Designing a minibinder for a DUF1844 protein

The target is a DUF1844 domain-containing protein with this sequence: MSDTSPAASPASHDAPQTPGFDAMTRDIADVPAVEVITTVAVHLMSAAAVNLGLAEEGEAHKDLDEARKLIQALAGLMDASATEISSFHAAPLRDGLKSLQLAFREASLVPDEPGQGPGEKYTGPVFG

Its site is a mostly helical surface, mixing hydrophobic and polar side chains and bordered by loops.

The starting binder has two helices and 63 residues: EEEGGRSSRRRRILRRLRRIIARILFPELADIIRRAYRRGEDDAEAIIEAVEELLAIALRFFL

Folding the sequences together gives this model.
Amino acid sequence: MSDTSPAASPASHDAPQTPGFDAMTRDIADVPAVEVITTVAVHLMSAAAVNLGLAEEGEAHKDLDEARKLIQALAGLMDASATEISSFHAAPLRDGLKSLQLAFREASLVPDEPGQGPGEKYTGPVFG
Amino acid sequence: EEEGGRSSRRRRILRRLRRIIARILFPELADIIRRAYRRGEDDAEAIIEAVEELLAIALRFFL
Repeated sequence: MSDTSPAASPASHDAPQTPGFDAMTRDIADVPAVEVITTVAVHLMSAAAVNLGLAEEGEAHKDLDEARKLIQALAGLMDASATEISSFHAAPLRDGLKSLQLAFREASLVPDEPGQGPGEKYTGPVFG
Repeated sequence: EEEGGRSSRRRRILRRLRRIIARILFPELADIIRRAYRRGEDDAEAIIEAVEELLAIALRFFL
């Protein structure tokens, strides 16, 4: 009498793949450059907002040195990519950048002189 | 009064940035909300709440 070796059903379990919208559809070789640029711009805007203390955790994450770097990078990216970003996204991103620049000024104990704030090398002075 | 204005400004900025992120990263969900508002269907309010909750979950990794 032989032991019945169970032919194991594959011990596959659907290890949850967390399908992101990127992972499901995209090899980066197939992602248009404008979409990559736009996604990076969103990440820069998000990180800057967190470092300004605007997120729900508030002041716990405030770091103005980091915020300055991120706002500067966002402004430079948008300036370098002005003709590549679709007009559908360019205006919202520009509004977001201005909001971040003004929030940075409000958060600063000693505000930068006009034209010297983060990103203003690319946007010019921000008033508001 | 003026401190309330600053808190209100922060909330407006946060809401604006969340809409931008949602429009770019989750355009299908953002479009569902926009259509529900425009059509005013009987279930529009419930649909909007459900989609906004999903967006809030998804957006916690950003903002």

The structures here are computed rather than measured, so read every effect on binding as a prediction. Each round changes binder residues in the best design so far and is compared with that design. Changes carry forward only where stated.

1. Do R16K, R18E and L25Y weaken the interaction? On the target, Arg16 grazes Ser99, Arg18 forms a salt bridge with Glu56, and Leu25 rests on Val42. Result: Yes, the predicted interaction weakens greatly. The binder can no longer be placed reliably. Charge reversal near target Glu56 or crowding by the tyrosine could be responsible.

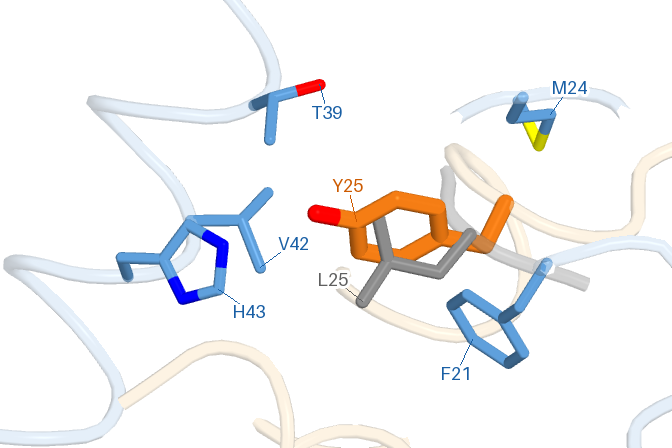
L25Y near target Thr39, Val42 and His43, with the old side chain gray, the new one orange and target residues blue. Each close-up shows one of several predicted models, with close polar atoms joined by dashes; the text goes by what most predictions agree on, which may be fewer bonds.

2. What are P27Q, V51I and F61H likely to do to binding? None of the old residues touches the target consistently. Result: Likely enhance it, and all three carry forward. The binder shifts. Gln27 hydrogen-bonds to the backbone of target Phe88, while His61 lies against target Val42 and hydrogen-bonds to His43 and Ser46. Ile51 makes no lasting contact. The new polar pairings plausibly help, as may removing a proline from a helix.

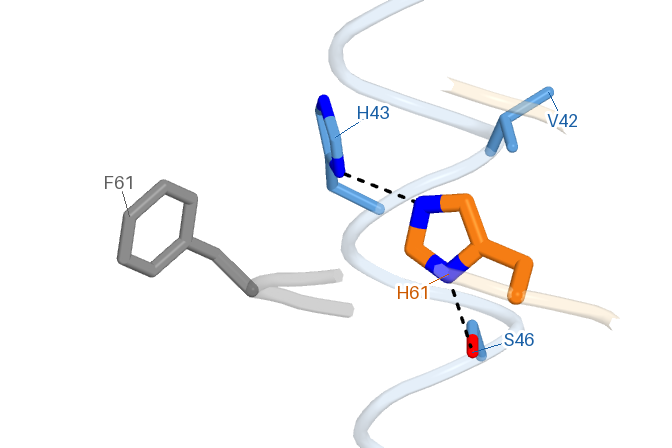
F61H near target Val42, His43 and Ser46, with the old binder laid onto the new pose.

3. Would R6P with E28Q make a stronger or a weaker candidate? Arg6 has no regular partner, while Glu28 hydrogen-bonds to target Thr38 but sits near the likewise negative Glu35. Result: Stronger, the prediction suggests, and both are kept. Gln28 rests against target Glu35 and hydrogen-bonds to Thr38 and Thr39. The neutral amide probably removes repulsion while preserving hydrogen bonding, though Pro6, which finds no partner, is not tested separately.

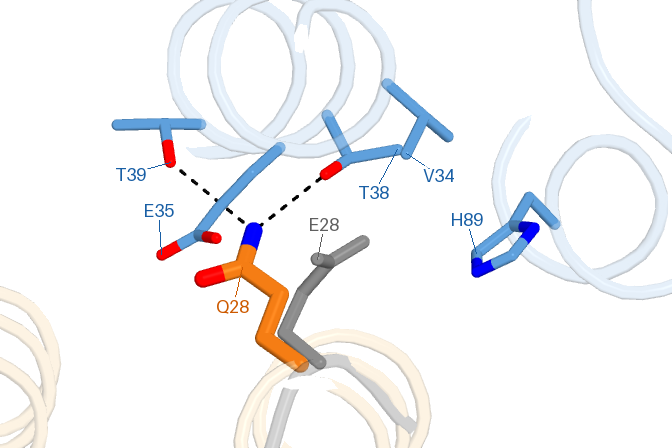
E28Q among target Glu35, Thr38 and Thr39.

4. What verdict describes the binding consequence of I13A with I57L? Ile13 touches target Leu54 and Ala103, and Ile57 touches target Thr39. Result: Improvement, as modeled, so both carry forward. Ala13 retains only target Leu54, while Leu57 reaches target His43 as well as Thr39. Binder Leu59 also meets target Phe21. Leucine's different branching may suit this surface, or the small alanine may let the helix settle.

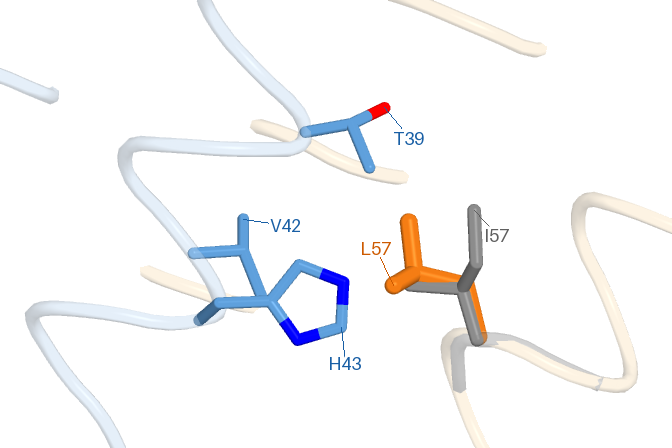
I57L beside target Thr39, Val42 and His43.

5. Will R18K, I32V and E49R let the binder engage more strongly? Arg18 and Ile32 brush target Glu56 and Glu35, respectively, and Glu49 lies against target Met24 and Arg26. Result: No, less strongly, by prediction. Lys18 has no stable contact, Val32 and Arg49 only skim the target, and binder Leu63 leaves target Ser46 and Ala49. The looser fit may matter, but no single change can be blamed.

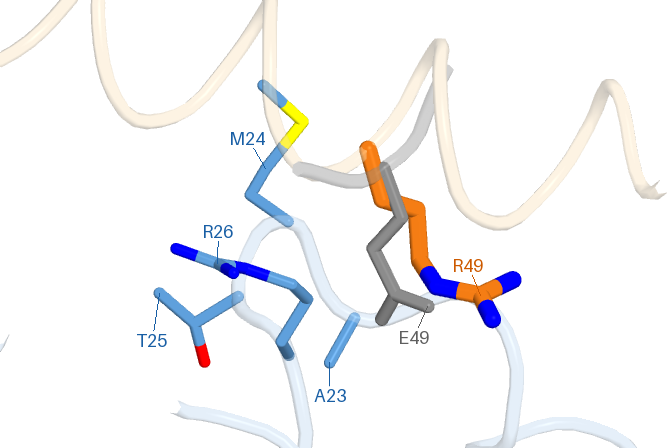
E49R beside target Ala23, Met24, Thr25 and Arg26.

6. Do E49Q and E52N weaken the interaction? Glu49 contacts target Met24 and Arg26, and Glu52 grazes target Phe21 and Met24. Result: No, the modeled interaction is essentially unaffected. Gln49 adds a hydrogen bond to the backbone of target Thr25, and Asn52 settles on Met24. Neither negative charge appears essential, and the added contacts bring no evident gain.

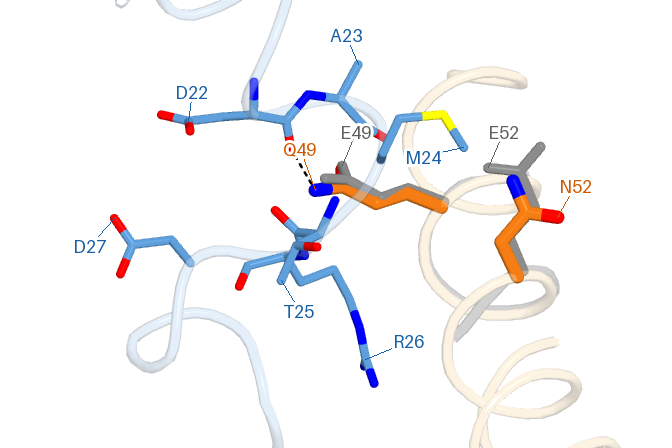
E49Q and E52N near target Met24, Thr25 and Arg26.

7. What are L14Y, R23L and E53T likely to do to binding? Leu14 touches target Leu54. Arg23 meets target Pro92 and pairs with Asp95, while Glu53 meets target Thr25 and holds Arg26 by a salt bridge and a backbone hydrogen bond. Result: Likely diminish it. Tyr14 spreads onto target Ala49 and Ala55, but Leu23 and Thr53 merely lean on Pro92 and Arg26. Losing the polar links probably outweighs the added packing.

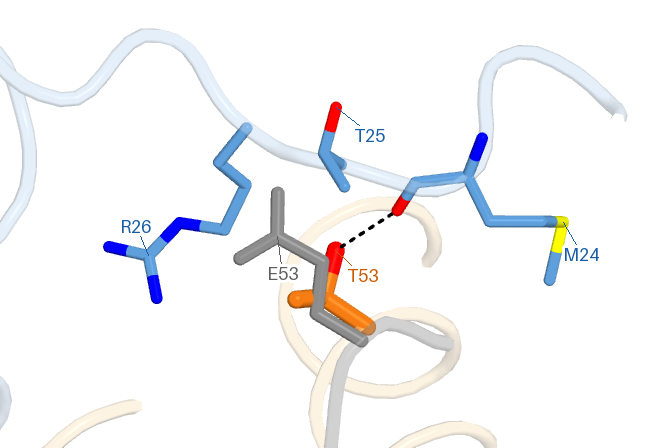
E53T beside target Met24, Thr25 and Arg26.

8. Would R10L, L57S and L59W make a stronger or a weaker candidate? Arg10 rests on target Leu54, Leu57 on target Thr39 and His43, and Leu59 on target Phe21. Result: Much weaker, the prediction suggests. Leu10 adds target Ala103, but Ser57 and Trp59 lose their partners. Serine is probably too short to fill leucine's place, although the other changes may contribute.

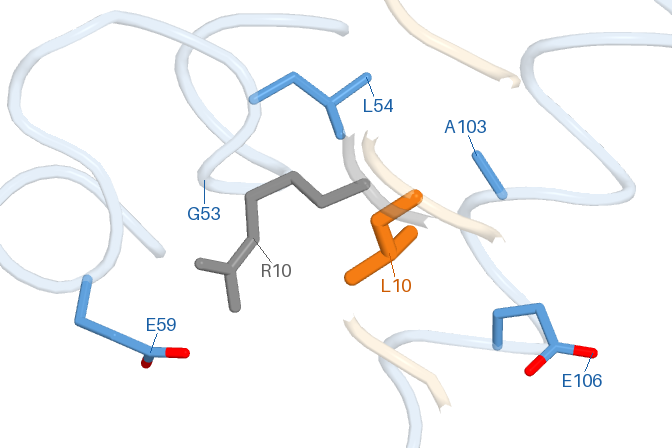
R10L near target Leu54, Ala103 and Glu106.

9. What do L17K and E49H mean for binding? Leu17 sits against target Ser99 and Leu100, and Glu49 against target Met24 and Arg26. Result: Decline, predicted to be steep. No dependable arrangement of the complex emerges, so the new contacts are unknown. Placing a charged lysine against hydrophobic target Leu100 is a plausible cause.

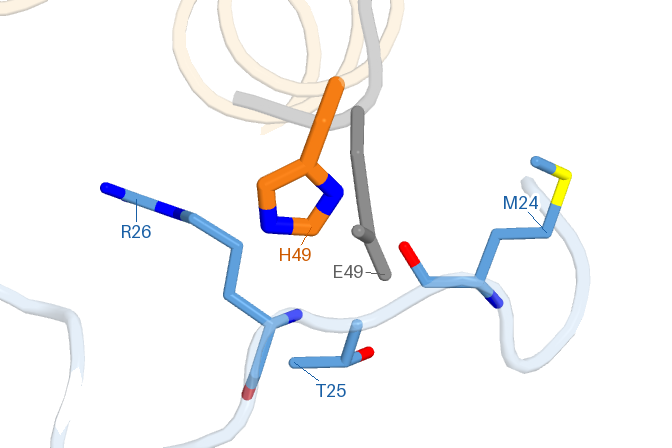
E49H near target Met24, Thr25 and Arg26, with the variant laid onto the earlier design's pose.

10. Will L17I and E49R let the binder engage more strongly? Leu17 contacts target Ser99 and Leu100, and Glu49 target Met24 and Arg26. Result: No, it is expected to engage less strongly. Ile17 trades target Ser99 for Ala49, Arg49 only brushes target Arg26, and the binder loses contacts with target Phe21. Isoleucine's branch near the backbone may fit poorly, but its effect is not isolated.

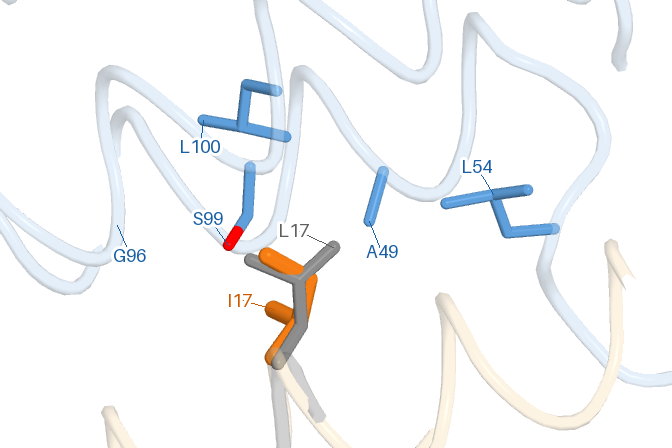
L17I among target Ala49, Ser99 and Leu100.

11. Do E49R and E52N weaken the interaction? Glu49 leans on target Met24 and Arg26, while Glu52 lightly touches target Phe21 and Met24. Result: Yes, the computed interaction weakens sharply. Neither new residue holds a contact, and binder Glu53 loses target Thr25 and its hydrogen bond to the Arg26 backbone. Since E52N is tolerated in round 6, suspicion falls on Arg49 in this setting.

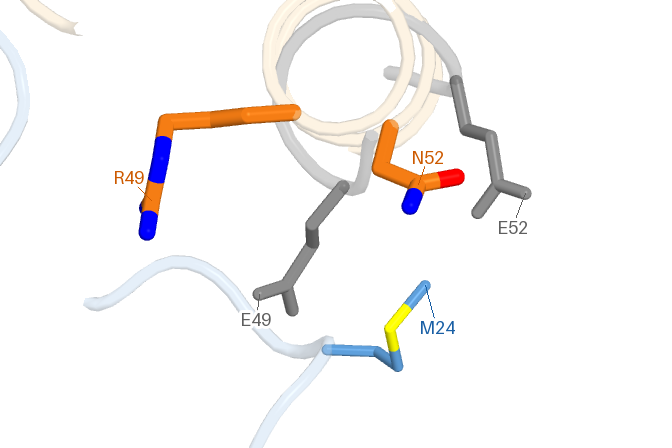
E49R and E52N near target Met24, with the old binder laid onto the new pose.

12. What are E1N and E49R likely to do to binding? Glu1, at the binder's tip, has no consistent partner, and Glu49 touches target Met24 and Arg26. Result: Likely diminish it greatly. Neither replacement engages the target, and binder Glu53 again loses its backbone hydrogen bond. With position 1 outside the interface, Arg49 seems to loosen this design's hold on the target loop.

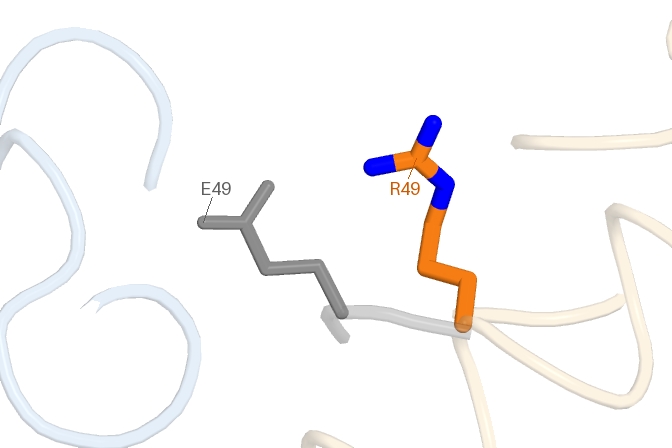
E49R with the old binder laid onto the new pose and no target residue close enough to draw.

13. Would E52N with L54I make a stronger or a weaker candidate? Glu52 skims target Phe21 and Met24, and the binder's Leu54 makes no lasting contact. Result: Neither; it seems equivalent in the prediction. Asn52 grazes target Met24 and Ile54 stays clear. Binder Ala56 and Leu59 lose target Phe21, suggesting that those contacts matter little.

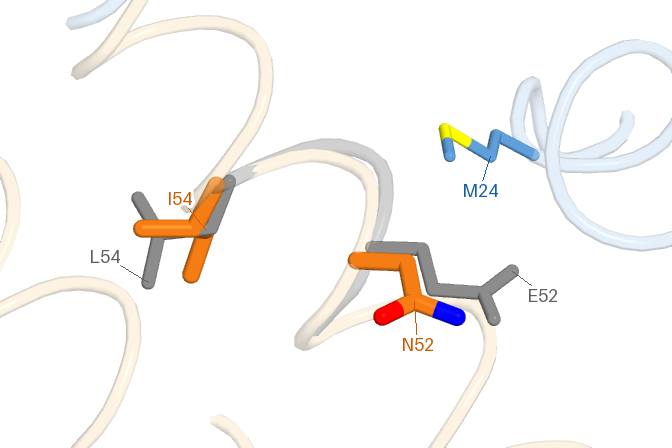
E52N and L54I with target Met24.

14. Which word sums up the binding consequence of A46K with E49R? Ala46 has no regular target partner, while Glu49, a helical turn away, contacts target Met24 and Arg26. Result: Improvement, by prediction, and both carry forward. Arg49 now lies along target Arg26, and binder Arg35 is no longer close to that positive charge. Lys46 makes no stable contact. It may act indirectly, but the contacts do not explain why Arg49 fares better in its company.

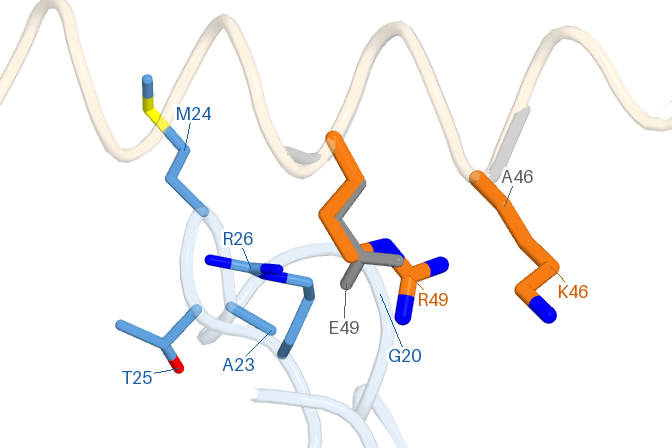
E49R and A46K near target Met24, Thr25 and Arg26.

15. Will R10Q and L14F let the binder engage more strongly? Both old residues rest on Leu54 in a target loop. Result: No, less strongly, as modeled. Both replacements keep that contact and Phe14 adds target Ala55, but binder Leu17 loses target Ser99, and Leu63 loses target Ser46 and Ala49. The larger ring may nudge the binder out of position.

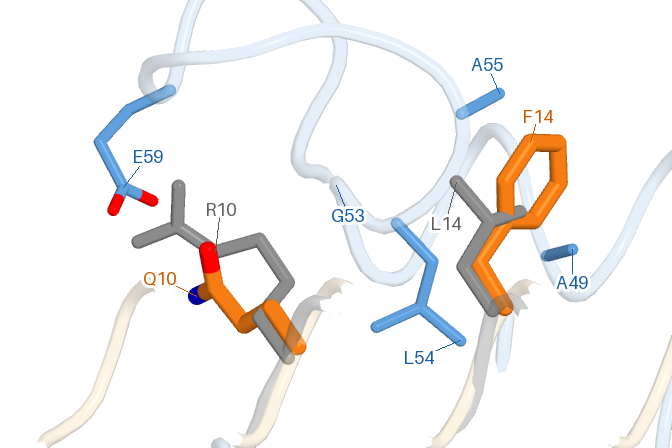
R10Q and L14F around target Leu54 and Ala55.

16. Do L17I, I32V and E52N weaken the interaction? Leu17 sits on target Ser99 and Leu100, while Ile32 and Glu52 brush target Glu35 and Met24, respectively. Result: Yes, they are predicted to weaken it. Ile17 again swaps target Ser99 for Ala49, Val32 stays peripheral, and Asn52 settles on target Met24. Binder Arg35 also returns near target Arg26. The echo of round 10 suggests that shape matters at position 17.

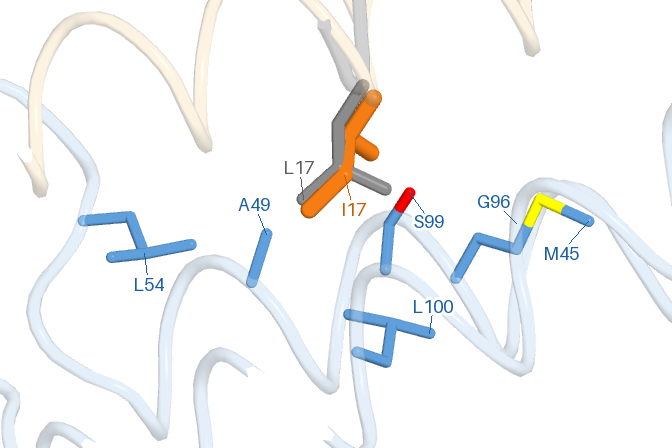
L17I near target Met45, Ala49, Ser99 and Leu100.

17. What are R10Y, I24V and Q28R likely to do to binding? Arg10 touches target Leu54, and Ile24 nestles among target Val42, Met45, Pro92 and Leu93. Gln28 meets target Glu35 and hydrogen-bonds to Thr38 and Thr39. Result: Likely diminish it severely. Tyr10 keeps its partner, and Arg28 retains the hydrogen bonds, but Val24 loses target Met45. Arg28 gains a salt bridge to target Glu35 while approaching positive Arg26. An underfilled hydrophobic patch and repulsion may outweigh that gain.

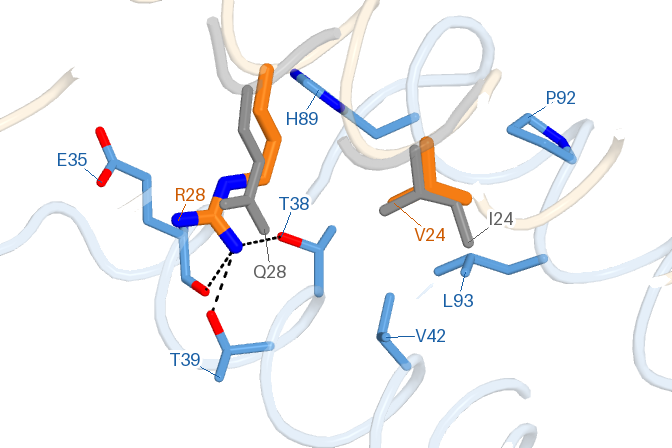
I24V and Q28R among target Glu35, Thr38, Thr39, Val42, Pro92 and Leu93.

18. Would L17S with R35Y make a stronger or a weaker candidate? Leu17 contacts target Ser99 and Leu100, and Arg35 lies against target Pro32. Result: Far weaker, the prediction suggests. The binder's placement becomes too uncertain to read contacts. As in round 9, losing a hydrophobic side chain at position 17 is a likely cause, though Tyr35 may share the blame.

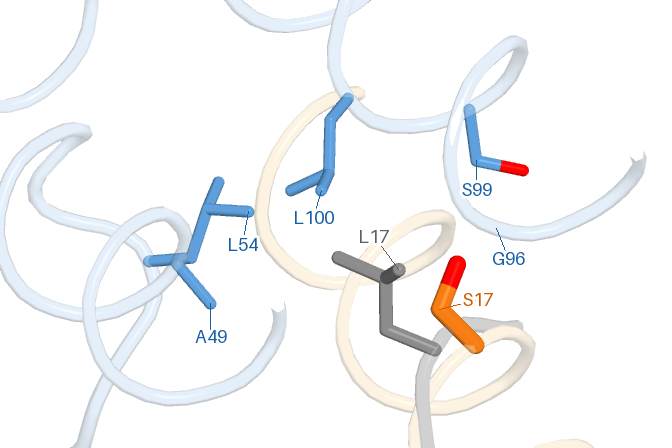
L17S near target Ser99 and Leu100, with the variant laid onto the earlier design's pose.

19. What effect do I32V, E52N and L54I have on binding? Ile32 grazes target Glu35, Glu52 grazes target Met24, and binder Leu54 has no consistent partner. Result: None, or close to it, by prediction. All three replacements touch the target only lightly. Tolerance of I32V and E52N here points to L17I as the probable liability in round 16.

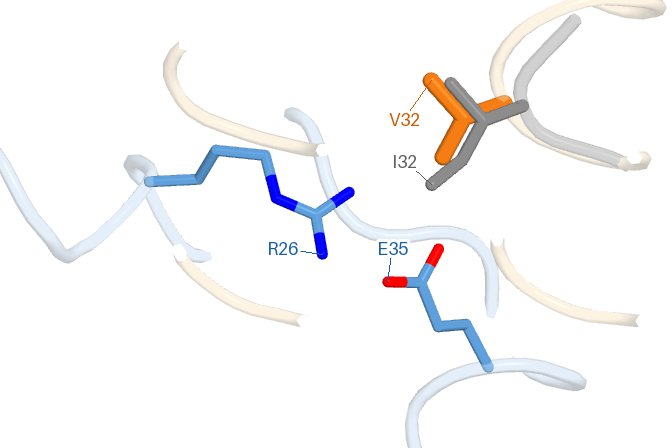
I32V near target Arg26 and Glu35.

The best design overall comes from round 14 and is predicted to bind far better than the start. It carries R6P, I13A, P27Q, E28Q, A46K, E49R, V51I, I57L and F61H: EEEGGPSSRRRRALRRLRRIIARILFQQLADIIRRAYRRGEDDAEKIIRAIEELLALALRHFL

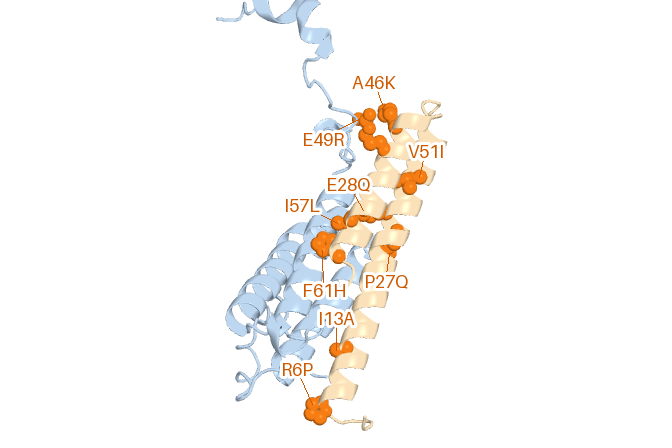
The final complex, with the target pale blue, the binder pale orange and side chains that differ from the start as orange spheres.

What does this target want from a binder? The predictions favor a hydrophobic stripe on the first helix: Leu17 against target Leu100, and Ile20 and Ile24 around target Met45 and Pro92. Neutral amides follow, with Gln27 bonding to the backbone of target Phe88 and Gln28 to target Thr38 and Thr39. At the edges, binder Arg9 and Arg23 pair with target Glu106 and Asp95. On the second helix, the favored design places acidic Glu53 at target Arg26, hydrophobic Leu57 on target Thr39, and the hydrogen-bonding ring of His61 by target His43 and Ser46.

Although the changes come in groups, the predictions argue against polar or beta-branched residues at binder position 17, either charge at 28, aromatic rings at 14, and shorter side chains at 24, 53 and 57. Arginine at 49 is favored only alongside Lys46, while conservative changes at 32, 52 and 54 appear to make little difference.